# Minibinder mutants against a saposin B-type domain

The target is a saposin B-type domain-containing protein from Aspergillaceae.

Target sequence: MKLTLLTMLSALSVTWAIPFTSGADNVLARRDAECDFCKDVNGRMIQEIGNFRTEEKIVSTLENICSLYKRSEQSKCDNFIEKNANELIHILVEESDPSAACTLLGSCV

Starting binder: LKKLATKILVELSRETPQNPEGRELFRQLFREVRRELRKNGRNEKKFKKAAQKIAEKFREQIREVKERQFLQ

This is the structural model for those sequences.
Amino acid sequence: MKLTLLTMLSALSVTWAIPFTSGADNVLARRDAECDFCKDVNGRMIQEIGNFRTEEKIVSTLENICSLYKRSEQSKCDNFIEKNANELIHILVEESDPSAACTLLGSCV
Amino acid sequence: LKKLATKILVELSRETPQNPEGRELFRQLFREVRRELRKNGRNEKKFKKAAQKIAEKFREQIREVKERQFLQ
């Protein structure tokens, strides 16, 4: 059991620290993952909204969409939805492309 | 239950200024409504009362944002 030592880099990393910053790859992978997750959420929302592109349908979908994710990702989904709720209501009334929506949100380039 | 929450959020979304301060307030509003729905989602009367209180607080905060922008 690695305990204290000096190895701060290992001992504290149970929850957060395998991806150590040895290069730029971790940063690029994180941004790609954020973009991909945004597109996944918006894709599911657009599918659920279907032809009913009303504020009521969008809001009700926002309330339910995170239950489609497995438990380990529900917090991530909840944070995403809460951060972007107002913007999503206005964007998804007209936008049908998850990539475009995510570019407008700033999650993708 | 969820229909009431949805209706409130839609109304308040329309009242939200499209600037960073308004979006942050709506984010807090959305979080509070979701929390209240989990807490009182089976008691429509309690949820409605709590949601109206949350909405009143939000409208007050929005008024303050608009007054600050006016600098008066």
């Amino acid at each position: 059991m690695k305990l204290t030592l000096l190895t701060m880099l290992s001992a504290l990393s149970v929850t957060w620290a395998i991806p150590f910053t040895s290069g730029a790859d971790n940063v690029l992978a994180r941004r790609d993952a954020e973009c991909d997750f945004c597109k996944d959420v918006n894709g599911r929302m657009i599918q659920e909204i279907g032809n009913f592109r009303t504020e009521e349908k969008i809001v009700s979908t926002l309330e339910n969409i995170c239950s489609l994710y497995k438990r380990s990702e529900q917090s991530k989904c909840d944070n995403f939805i809460e951060k972007n709720a107002n913007e999503l209501i206005h964007i998804l009334v007209e936008e049908s492309d998850p990539s475009a929506a995510c570019t407008l949100l700033g999650s993708c380039v | 239950l969820k229909k009431l929450a949805t209706k409130i959020l839609v109304e308040l979304s329309r009242e939200t200024p499209q600037n960073p301060e308004g979006r942050e307030l709506f984010r807090q509003l959305f979080r509070e409504v979701r929390r209240e729905l989990r807490k009182n989602g089976r008691n429509e009367k309690k949820f409605k009362k709590a949601a109206q209180k949350i909405a009143e607080k939000f409208r007050e905060q929005i008024r303050e944002v608009k007054e600050r922008q006016f600098l008066q």

All structures here are computed, and every effect on binding is a prediction drawn from the modelled interface, not a measurement.

## The loop and helix 2

The first mutant is Q18R, and predicted affinity goes up. In the binder's loop between helices 1 and 2, Q18 hydrogen-bonds to target H90. The arginine packs against that histidine instead and forms a salt bridge with target E87, while binder T16 settles against target N86. A long, positive side chain probably suits this spot because it can serve both H90 and E87. The mutant becomes the current lead.

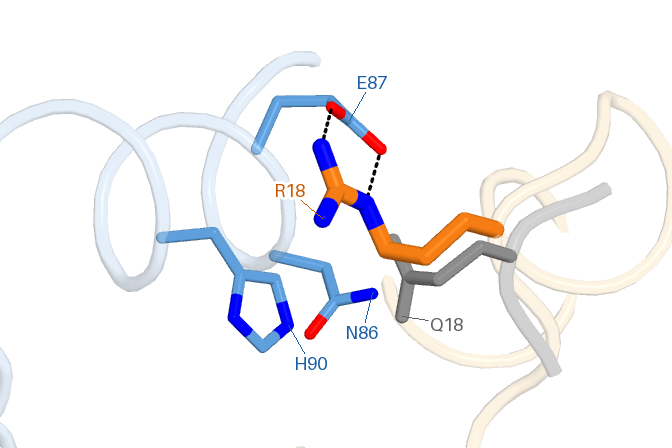
Q18R beside target N86, E87 and H90, with the old side chain in gray, the new one in orange and target residues in blue. These views use one predicted model apiece and draw its polar contacts as dashes; the text counts only contacts that most of the models share.

Taken on its own, F30S appears to disfavor binding strongly in the model. F30, on binder helix 2, lies against target L62, I81, E82 and A85, a largely nonpolar patch. With serine there, the complex cannot be placed reliably. The likely cause is that a small hydroxyl side chain replaces little of the surface the ring buried, so F30 stays.

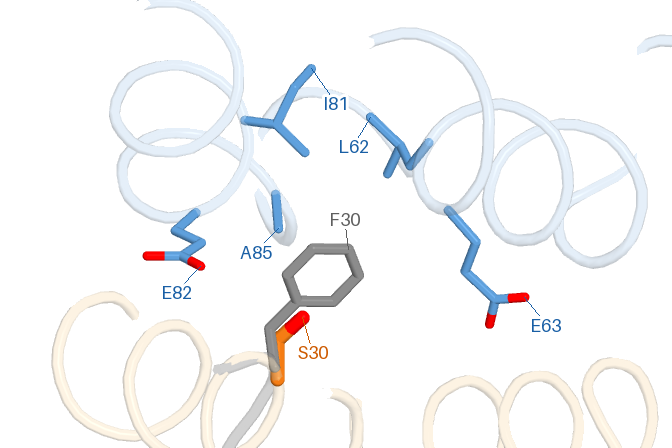
F30S laid onto the earlier design's pose, with target L62, E63, I81, E82 and A85.

Predicted binding with R31N holds. Both arginine and asparagine rest against target E82 from helix 2, and binder R34 picks up some packing on target D78. The charge at position 31 seems dispensable, but removing it brings no clear benefit, and the current lead keeps R31.

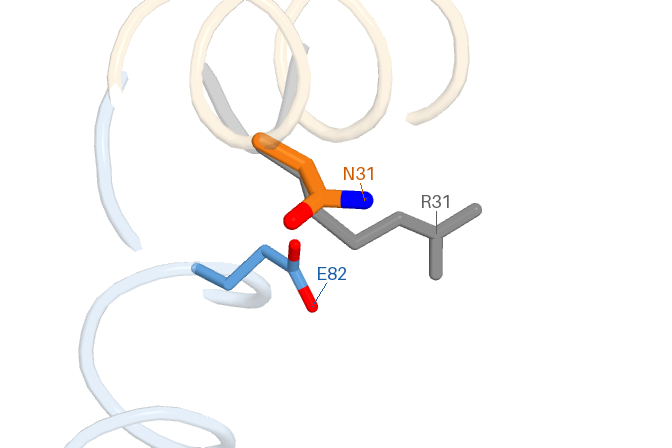
R31N next to target E82.

Per the model, L37Q moves binding upward from the current lead. L37, farther along helix 2, has no consistent contact with the target, and the glutamine only grazes target E63. A polar group may be more comfortable near that carboxylate, but so faint a contact does not really explain the gain. The mutation is carried forward.

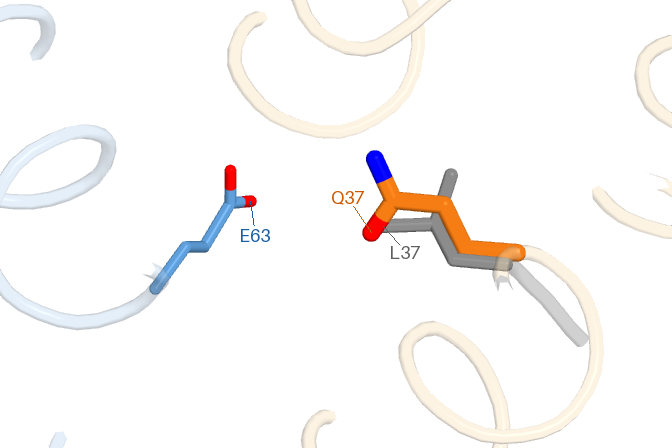
L37Q near target E63.

## Across the three helices

For the mutant combining K7L, V10I and F30N, the expected strength of binding shrinks sharply. On helix 1, K7 makes no lasting contact, whereas V10 sits against target E55, E56 and V59. The triple mutant has no dependable pose, so its new contacts cannot be read. Losing F30 is the obvious suspect, given the serine result, although the other two mutations may contribute. None is kept.

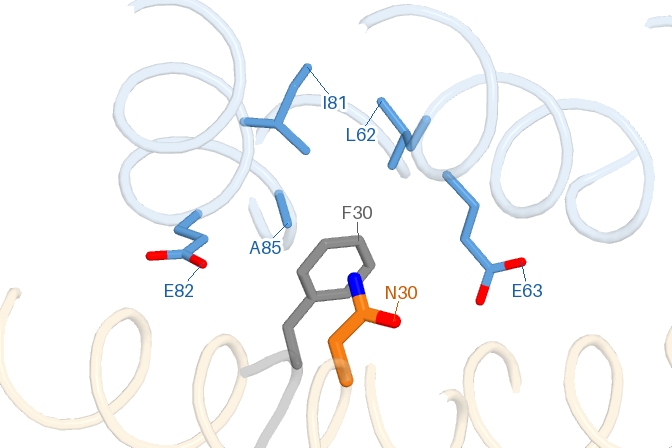
F30N with target L62, E63, I81, E82 and A85.

K7T leaves predicted affinity flat. Neither lysine nor threonine engages the target consistently from this helix 1 position, so there is little at the interface to gain or lose. K7 remains.

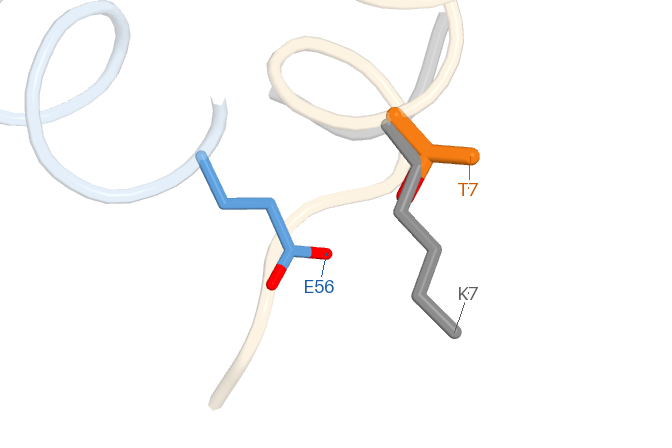
K7T with target E56.

Taken together, S13R, R27A and Q52E appear to disfavor binding heavily in the prediction. On helix 1, S13 hydrogen-bonds to target N86. The arginine bonds to both the side chain and backbone of N86, packs on target I89 and forms a salt bridge with target E55. A27, on helix 2, gives up most of the packing R27 had on target E82 and K83, and position 52, on helix 3, stays out of contact. Binder L9 also gains a contact with target E63.

The apparent cost is in the loop, where T16 leaves target N86 and R18 loses both target E87 and H90. A bulky residue at 13 may displace the loop despite making good contacts of its own, but this mutant cannot separate the three mutations. The current lead is unchanged.

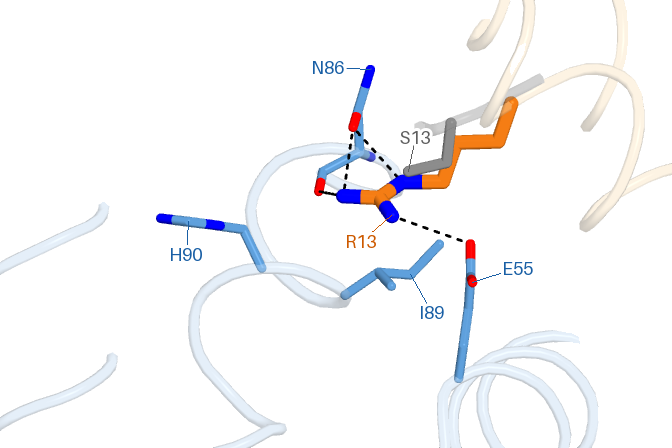
S13R among target E55, N86, I89 and H90.

Modelled binding with E21A stays level. This position near the start of helix 2 has no stable contact with the target as either residue, and removing its negative charge makes no evident difference. The mutation is not adopted.

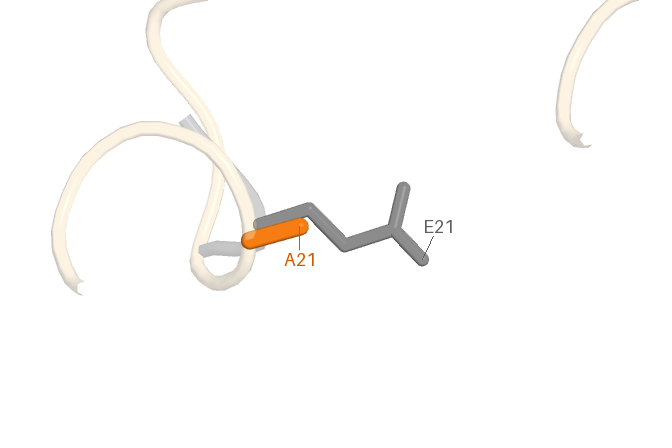
E21A, with no target residue close enough to be drawn.

## Helix 2 against target E82 to E87

According to the model, F30V moves binding far below that of the current lead. Valine retains the contact with target E82 but loses L62, I81 and A85, and binder T16 comes away from target N86. Valine is nonpolar, so hydrophobic character alone is evidently not enough. Along with the serine and asparagine mutants, this suggests that the patch needs the size and reach of the ring. F30 is retained.

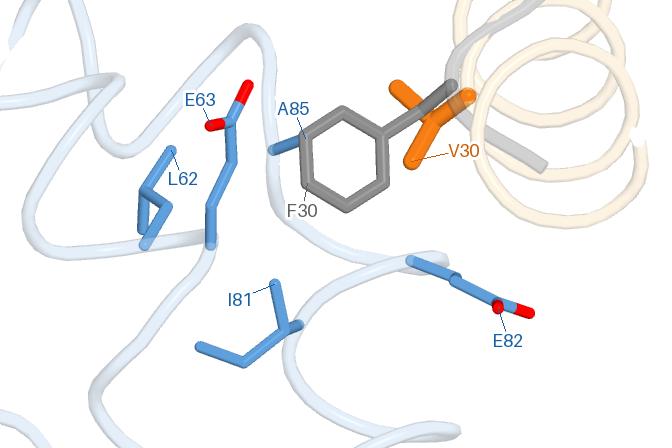
F30V facing target L62, E63, I81, E82 and A85.

For the R27A mutant, the predicted strength of binding grows. R27 packs against target E82 and K83, which alanine only brushes. Elsewhere, binder S13 gains a hydrogen bond to target H90, and binder R31 loses a salt bridge with E82. Removing a positive charge beside K83 may help, as may alanine's preference for helices, though the contacts do not settle the matter.

This becomes the current lead. It also suggests that the earlier loss with S13R, R27A and Q52E came from one of the other two mutations or from the combination.

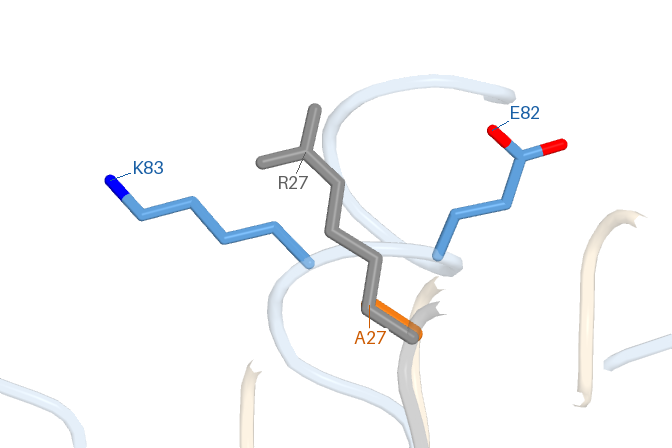
R27A beside target E82 and K83.

With R23N, computed affinity is flat. R23, early in helix 2, packs on target E87 and forms a salt bridge with it. Asparagine keeps the packing and hydrogen-bonds to both target N86 and E87. It looks like an even trade of an ion pair for neutral hydrogen bonds, and the current lead keeps its arginine.

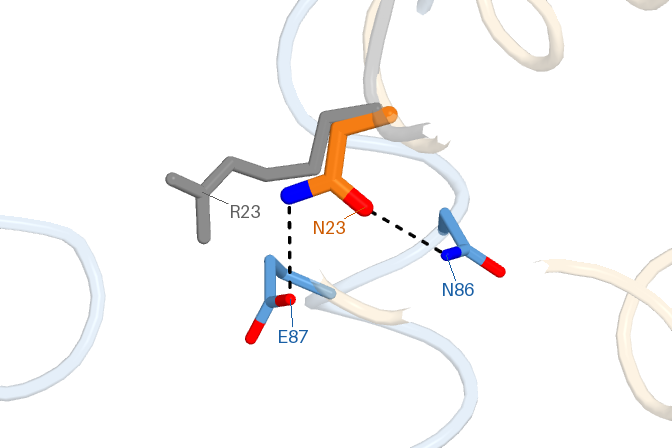
R23N with target N86 and E87.

## Helix 1 and the flanking contacts

As a set, T6I, R23N and Q61K appear to favor binding in the model. On helix 1, T6 packs on target E56 and V59 and hydrogen-bonds to target E63. Isoleucine gives up that bond but extends the packing to target S60. N23 makes the same contacts as in the single mutant, and position 61, on helix 3, is out of contact before and after.

Near the loop, binder S13 trades its hydrogen bonds to target N86 and H90 for packing on I89 and a backbone bond to H90, and the backbone of binder P17 bonds to N86. Since R23N was neutral alone, more nonpolar surface at position 6 is a plausible source of the gain, but no mutant isolates it. All three mutations go forward.

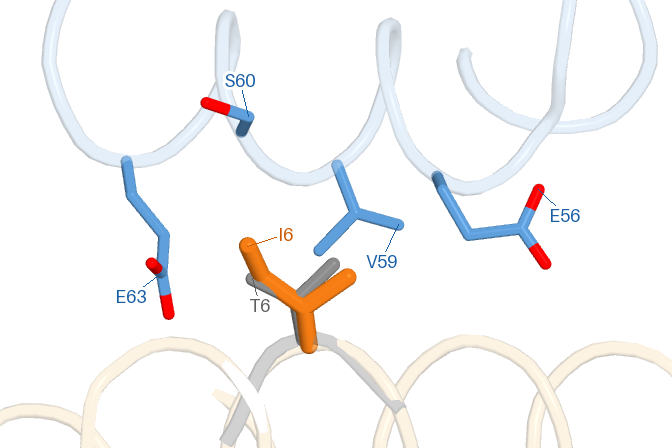
T6I against target E56, V59, S60 and E63.

Binding with K2M is predicted to hold. K2, at the tip of helix 1, hydrogen-bonded to target N64 in the starting design but has no regular partner in the current lead. Methionine just skims target E63, and binder R31 regains its salt bridge with target E82. Neither seems to count for much, and K2 stays.

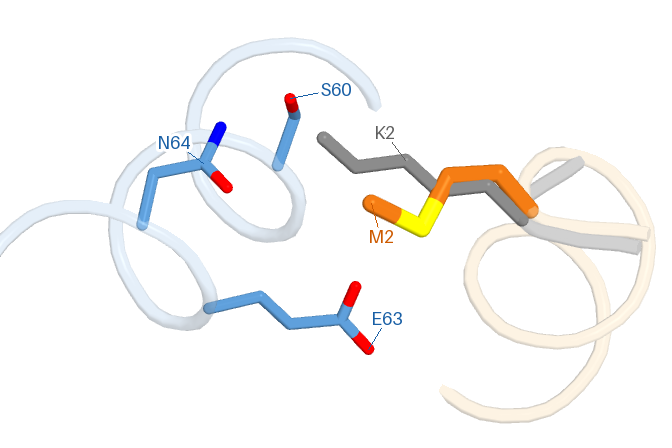
K2M near target S60, E63 and N64.

In the model, R34K moves binding neither up nor down. On helix 2, lysine forms the same salt bridges with target D78 and E82 that arginine does, so either cation appears to serve this acidic pair. The backbone of binder L1 also bonds to target E63, and the bridge from binder R31 to E82 returns, without clear benefit. R34 is kept.

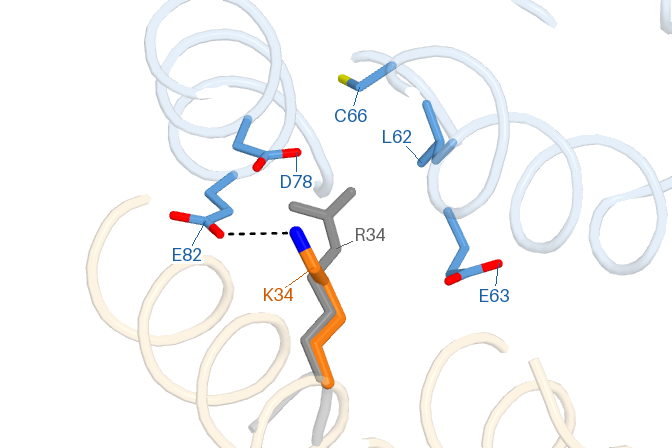
R34K with target D78 and E82, alongside L62, E63 and C66.

For the mutant carrying L9I, S13L and N23E, the computed strength of binding falls steeply. I9 packs on target V59 just as leucine does. L13 lies against target N86, I89 and H90 but lacks the backbone bond to H90. E23 replaces the hydrogen bonds of asparagine with a negative charge close to target E87.

In the loop, T16 and P17 lose target N86 and R18 loses its packing on E87, while a new salt bridge from binder R38 to target D78 does not compensate. Charge repulsion and crowding at 13 are both credible causes, and the latter echoes the loop losses in the mutant containing S13R. All three mutations are dropped.

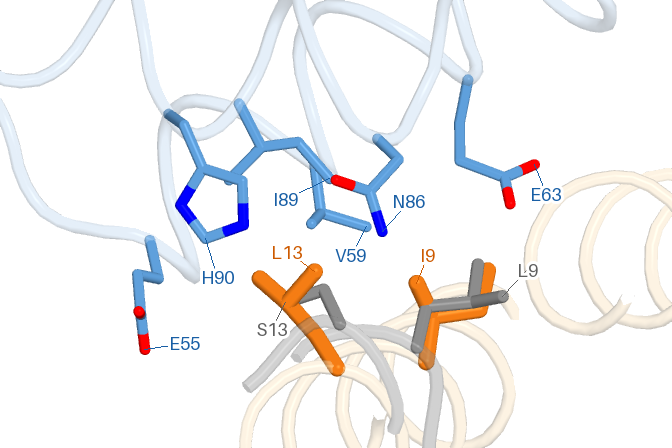
S13L and L9I with target E55, V59, E63, N86, I89 and H90.

F26Y leaves expected affinity where it is. Both rings pack from helix 2 onto target A85, N86 and I89, and the added hydroxyl finds no new partner. F26 remains.

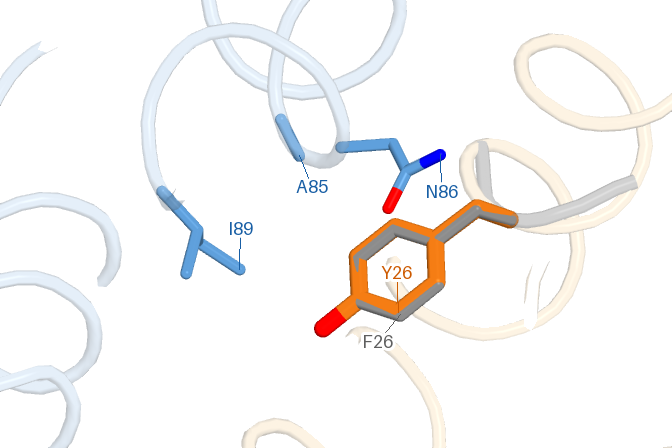
F26Y on target A85, N86 and I89.

## What the target wants

The best design carries T6I, Q18R, R23N, R27A, L37Q and Q61K. Its interface is modelled with confidence, and it is predicted to bind far better than the starting binder.

Final sequence: LKKLAIKILVELSRETPRNPEGNELFAQLFREVRREQRKNGRNEKKFKKAAQKIAEKFREKIREVKERQFLQ

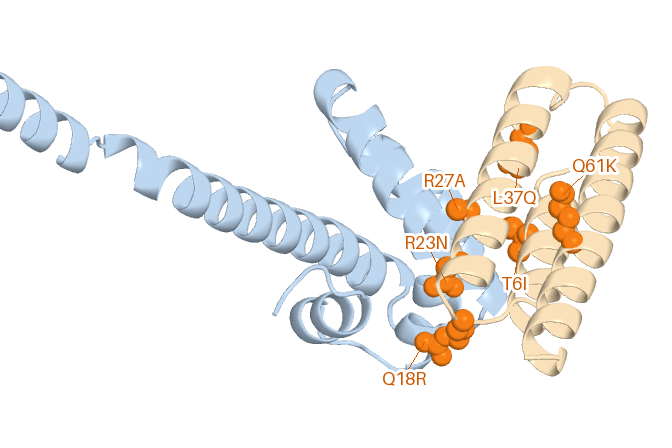
The final complex, with the target in pale blue, the binder in pale orange and side chains that differ from the start as orange spheres.

The predictions favor a large nonpolar side chain at binder position 30, where phenylalanine covers target L62, I81 and A85 and touches E63 and E82. Beside it, either phenylalanine or tyrosine at 26 suits target A85, N86 and I89. On helix 1, the aliphatic I6, L9 and V10 gather around target V59, although the evidence for isoleucine at 6 comes only from a combined mutant.

Around that core, the models favor partners for the target's acidic residues: arginine at 18 for E87 and H90, arginine or lysine at 34 for D78 and E82, and asparagine or arginine at 23 for E87. Binder R14 pairs with target E55 but was never varied. Alanine is preferred to arginine at 27, and glutamine to leucine at 37, for less certain reasons. The single mutations at 2, 7, 21 and 31 make little difference.

Above all, the predictions argue against a small or polar residue at 30. More tentatively, since each comes with other mutations, they disfavor a negative charge at 23 and a bulky residue at 13 that could pull the binder's loop away from target N86, E87 and H90.